Interviewer: The target is PA-phosphatase, with this sequence: MSYPGPTPVKDFSKLANPFEDAETAVEKIDVTVTEAVAEQSERPWVRVLGFLSEVGDQPPMRVLTLGTTAAGLALRDPRLTRTGLRMFAAHTLATAIKTVIKRSIDRTRPDVALETRYRMERGESREHDLSSFPSGHTAGALAVTQALARDYPQTTAPGLAFSAWVGAMQIPRCKHFVSDVAAGAVIGWAAEQASSRLFDWAEEKLATSGS

The starting minibinder is: DEERFRREYGLDTPAGYRRYLALVRLFKRYLEAAPADGGSYTYSEDENTVKFTFTGDGESTAEVKFEDDTVTMILTMTNADGDTATLEFVFTKQ

Predicted complex (target, then binder):
């Protein structure tokens, strides 16, 4: 005899069509791409390049931004110091924005959906399995590399290539949908634009104030 | 445009030194205002080397070695299966 209580959690197991709840045009495109590449997730090249793309994850990127700043200070290199600070600010803002959005939207990750059931709905789950939207790897990597390019423009093309690699590898790994990566890229780009403007303003204020 | 940046931030002029100090003050402001998030970090110092340990999919480390004209950062990533990958970043005084 079941106890009457709050609305039951949806059953994610044993569905004939795990993506039947993907109703929007964007979701259908996402599912089409995922189904086309899902079998690639166990290929050696995906496993190796996917593991290496984890350098774009939040902890390695934060260490890189702080390490760059520390190197600039230790070497008495103002340009390197400036870029490290800019990278740190961009990464921090991109991470904050992505985290707020992840805590507002429950979206089943592709690898989980393939074994259970896809859903996308407003919700505050902190479960990894429901944190598909948006891609934090993509947002953080693009924010950091765009910030780097501000002071070192020769890094623009390799920075974009790196960010594209980090974001693109999430798809055949079945960790994110294409739209998660696209949203992450927009977030990373916007976060760097905003943080760089704030950085430039704060730097000018502190230089003129003498405090 | 290396020469223009050196003029604006070069430590050999009073104006450049002031702008560099602004960067140092900005760093202090960021550290004071930024909340701690994600992973745990441990810090140790031995012979001009700083080591960080942090948690992602597996436990990873970063080692930063400070020398006179060079700073070397070695990042070792570990996945859930125990595989590792090491990246080295070398910063050289210009």

All effects on binding described here come from computed structures and predictions, not from laboratory measurements.

What does the binder mutation Phe89Tyr do?

Designer: It is predicted to be harmless. On the fifth strand, either ring rests against the target's Leu64, so the added hydroxyl seems to offer little. The starting design remains the current lead.

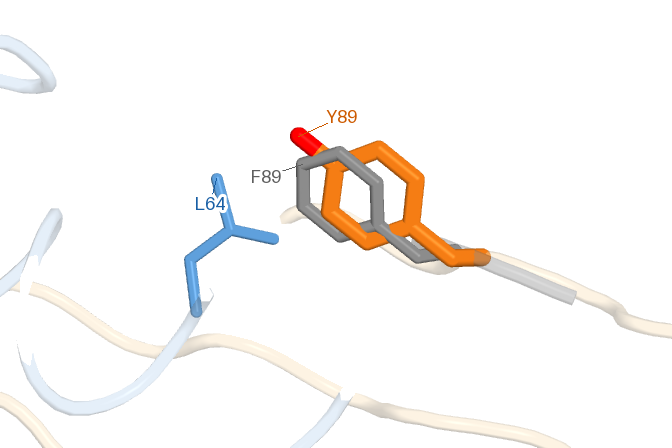
Phe89Tyr beside target Leu64, with the old side chain gray, the new one orange and the target blue. Only one of the repeated predictions is pictured each time, with dashes for its possible hydrogen bonds; the discussion ignores those that don't recur across predictions.

Interviewer: What about Leu23Met, in the binder's second helix?

Designer: Predicted binding is about the same. Leucine touches the target's Thr81 and Leu85, and the longer, flexible methionine also reaches Pro78 and Arg82. Meanwhile, binder Tyr9 loses target Pro78, which may offset the gain. Leucine stays.

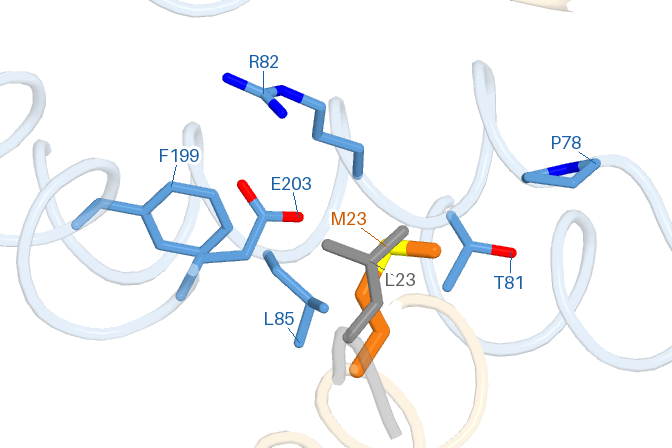
Leu23Met among target Pro78, Thr81, Arg82 and Leu85.

Interviewer: And Glu2Asn+Tyr9Arg, in the first helix?

Designer: The pair is predicted to be harmless, but is not kept. Binder Glu2 forms a salt bridge with target Arg79, while binder Tyr9 lies against target Pro78 and Arg82 and hydrogen-bonds to Glu203. Neither replacement holds a lasting contact, which suggests those interactions contribute little overall.

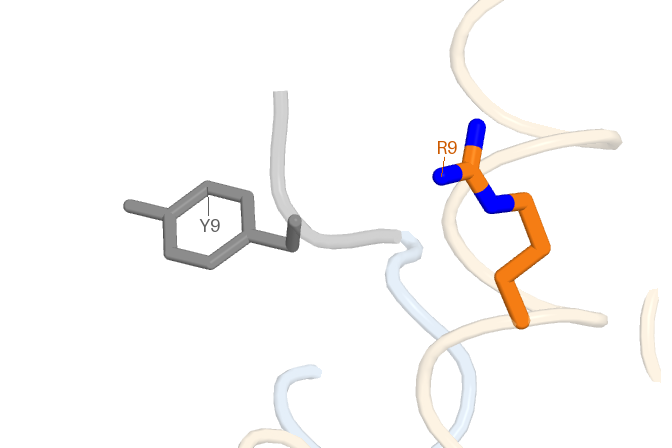
Tyr9Arg, with the old binder overlaid on the new pose and no target residue near enough to draw.

Interviewer: How does Phe27Lys+Asn79His fare?

Designer: This mutant is a poorer predicted binder. Phe27, in the binder's second helix, nestles against target Thr69, Leu73 and Leu85. Lysine gives up those contacts, and the binder sits differently. On the fourth strand, histidine touches target Phe51 as asparagine does. A charge facing a largely hydrophobic patch is the likelier cause, though neither mutation is tested alone.

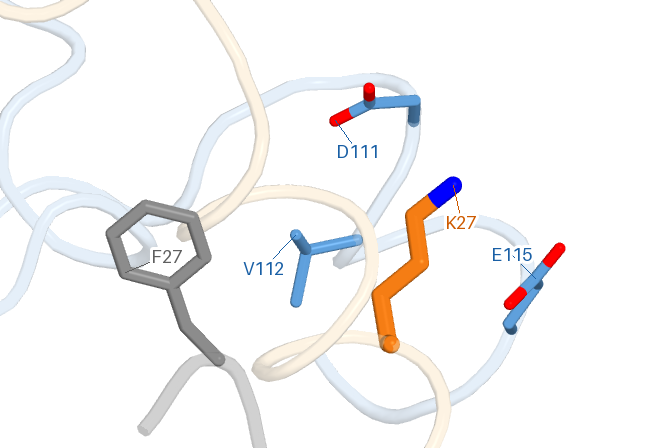
Phe27Lys with target Asp111, Val112 and Glu115, the old binder overlaid on the new pose.

Interviewer: What happens with Thr84Glu, on the fifth strand?

Designer: It is predicted to be helpful, and the mutant becomes the current lead. Both side chains only graze target Phe51, so local contacts don't explain the gain. Elsewhere, binder Tyr41 and Phe52 pick up target Leu66, and Tyr41 hydrogen-bonds to target Arg62, while binder Phe54 and Phe66 lose some packing.

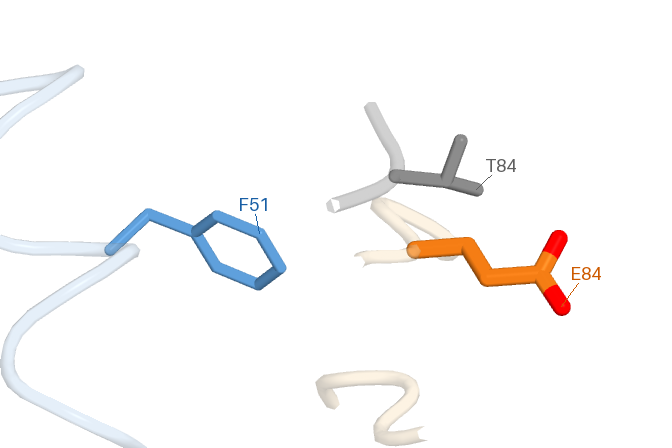
Thr84Glu near target Phe51.

Interviewer: And Phe54Thr, on the second strand?

Designer: It is predicted to be neutral and is not carried forward. The smaller threonine still meets target Pro59, so that contact apparently needs no aromatic ring. Binder Tyr41 lets go of target Arg62 and Leu66, while binder Leu75 gains target Leu64.

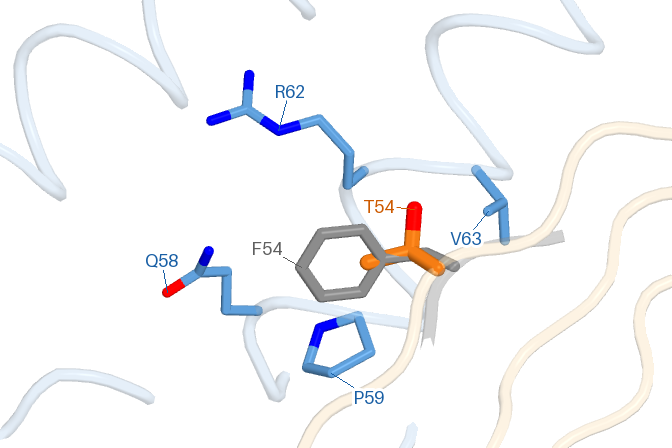
Phe54Thr with target Gln58, Pro59, Arg62 and Val63.

Interviewer: What does Ala62Asp do on the third strand?

Designer: It is predicted to be harmful. Both residues sit against target Val63, but aspartate brings a charge to a hydrocarbon side chain that cannot compensate it for lost water. That probably costs more than the packing gained by other binder residues, such as Phe54 and Met73.

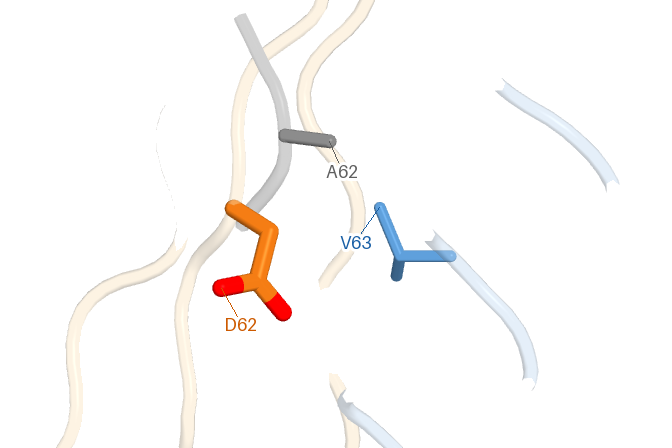
Ala62Asp beside target Val63, the old binder overlaid on the new pose.

Interviewer: How about Leu87Val, on the fifth strand?

Designer: The result is a poorer predicted binder. Leucine just brushes target Val55, and the shorter valine makes no consistent contact. Reach may matter here, but so light a touch is a thin explanation. Binder Tyr41 and Phe52 also lose target Leu66.

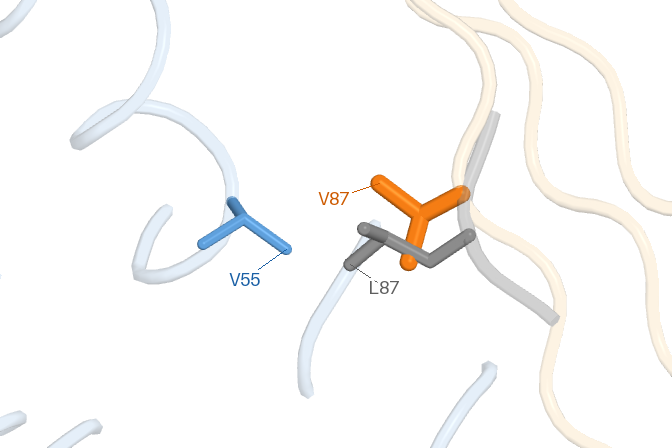
Leu87Val near target Val55.

Interviewer: And Arg19His, in the second helix?

Designer: It is predicted to be harmless, and the current lead stands. Arginine forms salt bridges with target Glu203 and Glu204, whereas histidine finds no regular partner and the binder settles differently. These charge pairs seem dispensable, perhaps because water competes for them.

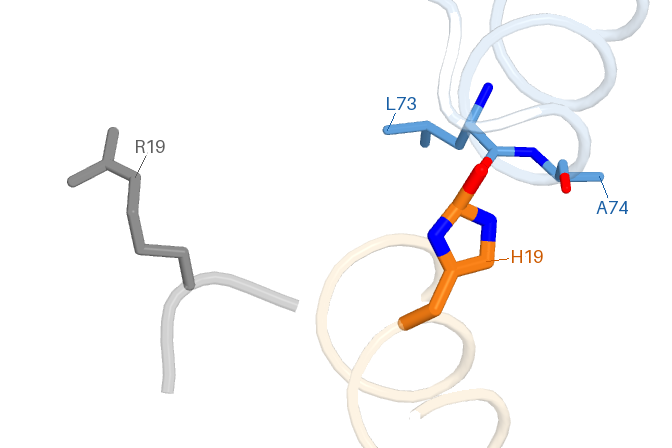
Arg19His with target Leu73 and Ala74, the old binder overlaid on the new pose.

Interviewer: What comes of Arg25Leu+Val64Phe?

Designer: Together they are predicted to be harmful. In the second helix, binder Arg25 touches target Leu206 and hydrogen-bonds to its backbone, and leucine does neither. On the third strand, binder Val64 covers target Gly67 and Ala71, while phenylalanine meets Val63 and Gly67, with the binder repositioned. The ring may be too bulky there, or the lost arginine may be responsible.

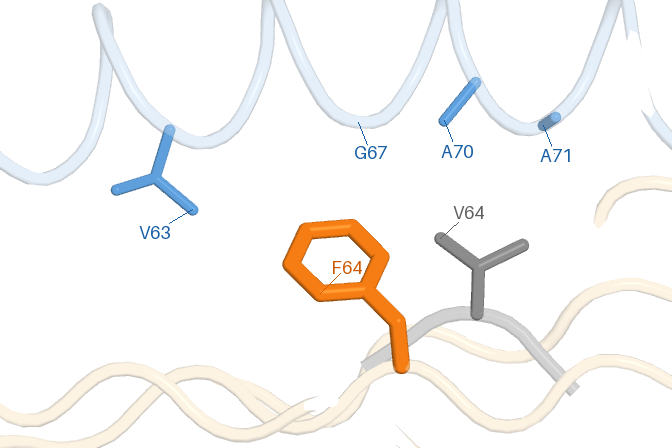
Val64Phe facing target Val63, Gly67, Ala70 and Ala71.

Interviewer: What comes of Tyr30Val+Val64Leu?

Designer: This mutant is a better predicted binder and becomes the current lead, retaining Thr84Glu. In the second helix, valine keeps tyrosine's contact with target Phe88 but gives up Ala89. Binder Leu64 adds target Ala70 to Gly67 and Ala71. Leucine plausibly fills the space above these small residues more fully, but the credit belongs to the pair.

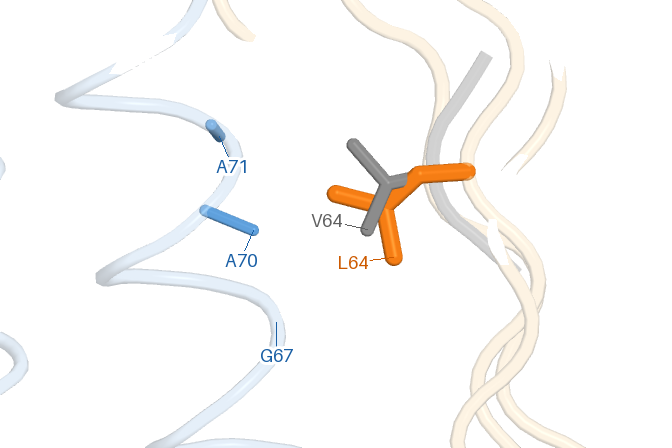
Val64Leu facing target Gly67, Ala70 and Ala71.

Interviewer: And Val30Tyr+Gly38Asn?

Designer: That combination is predicted to be harmful. The restored tyrosine touches target Leu85 and Ala89 as well as Phe88, while binder position 38, in a loop, has no stable contact with either residue in place. The wider contacts don't explain the decline, and this mutant cannot separate the two mutations.

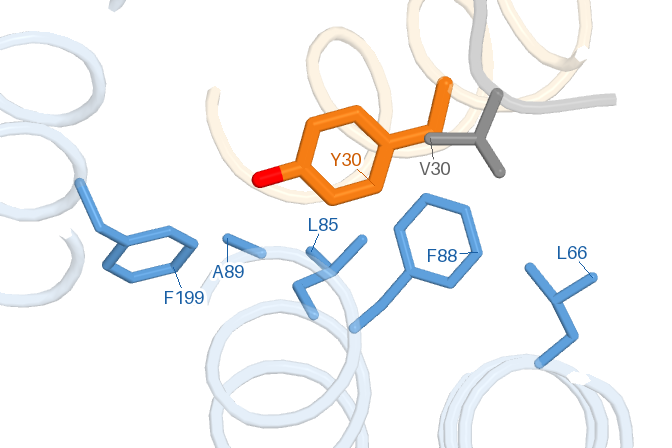
Val30Tyr among target Leu66, Leu85, Phe88, Ala89 and Phe199.

Interviewer: What does Leu75Ala do on the binder's fourth strand?

Designer: It makes a poorer predicted binder. Leucine presses against target Val63 and Leu64, whereas alanine scarcely reaches Leu64. Trimming the side chain to a methyl group probably leaves a gap in the hydrophobic interface.

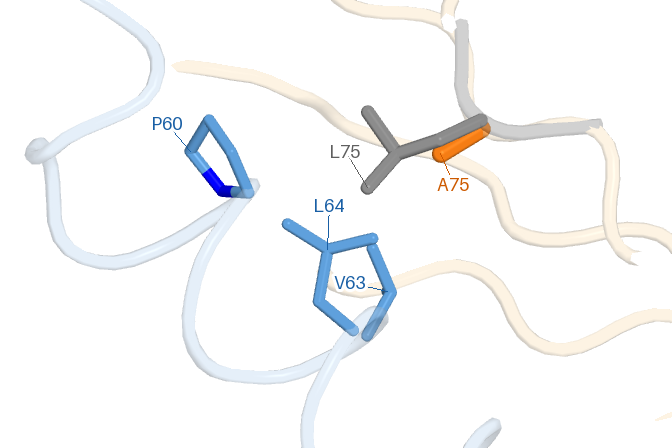
Leu75Ala with target Pro60, Val63 and Leu64.

Interviewer: How does Gly38Asn fare alone?

Designer: It is predicted to be harmful. Glycine has no persistent target contact, and asparagine only skims target Gln58, Thr99 and Arg103. Binder Phe52 also loses target Val63 and Leu66. The loop may need glycine's backbone freedom. This mutation could account for the Val30Tyr+Gly38Asn result, so the effect of position 30 remains unsettled.

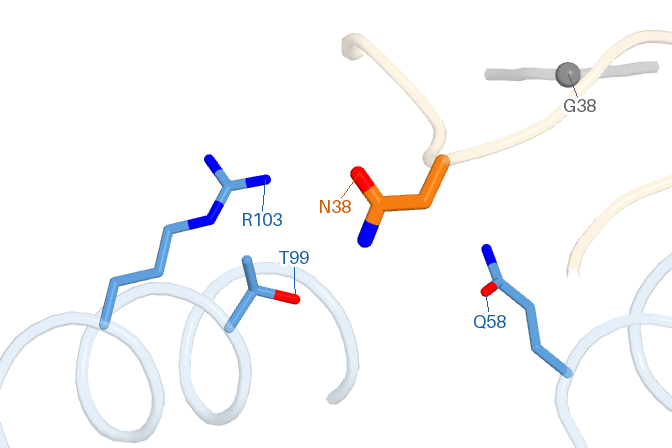
Gly38Asn near target Gln58, Thr99 and Arg103, the old binder overlaid on the new pose.

Interviewer: And Phe66Lys, on the third strand?

Designer: The mutant is a poorer predicted binder. Either side chain touches target Ala74, but a charged, flexible lysine probably covers that nonpolar spot less well than a flat ring. Binder Phe52 and Phe54 lose target Val63, and new hydrogen bonds to target Gln58 and Arg62 apparently fail to compensate.

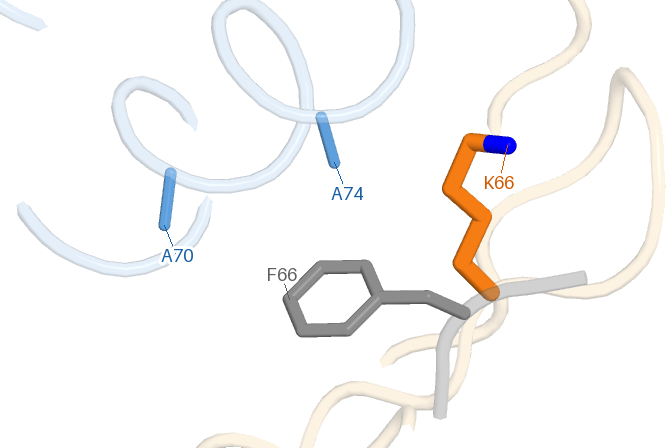
Phe66Lys beside target Ala70 and Ala74.

Interviewer: Which design comes out best overall?

Designer: The one carrying Tyr30Val+Val64Leu+Thr84Glu, a far better predicted binder than the start. Its sequence is: DEERFRREYGLDTPAGYRRYLALVRLFKRVLEAAPADGGSYTYSEDENTVKFTFTGDGESTAELKFEDDTVTMILTMTNADGDEATLEFVFTKQ

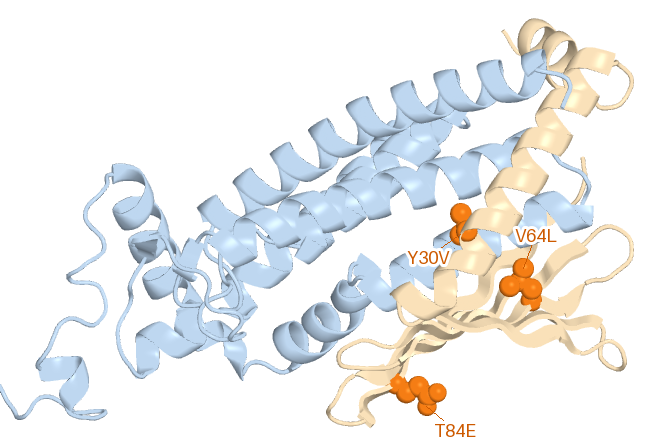
The final complex, with the target pale blue, the binder pale orange and the side chains of Tyr30Val+Val64Leu+Thr84Glu as orange spheres.

Interviewer: What does this target want from a binder?

Designer: The predictions favor a well-fitted hydrophobic surface. Along the target helix from Val63 to Ala74, that means nonpolar binder residues: alanine at 62, leucine at 64 and 75, and phenylalanine at 66. From the binder's second helix, they favor Phe27 against target Leu73 and Leu85, with Val30 against target Phe88. The evidence for positions 27, 30 and 64 comes only from paired mutations. Binder Gly38, Glu84 and Leu87 are also preferred, despite little direct contact.

The salt bridges from binder positions 2 and 19 look optional, and positions 23, 54 and 89 tolerate methionine, threonine and tyrosine respectively. What the predictions discourage is placing charges against nonpolar patches, shortening the binder's leucines at 75 and 87, and putting asparagine in place of its loop glycine at 38.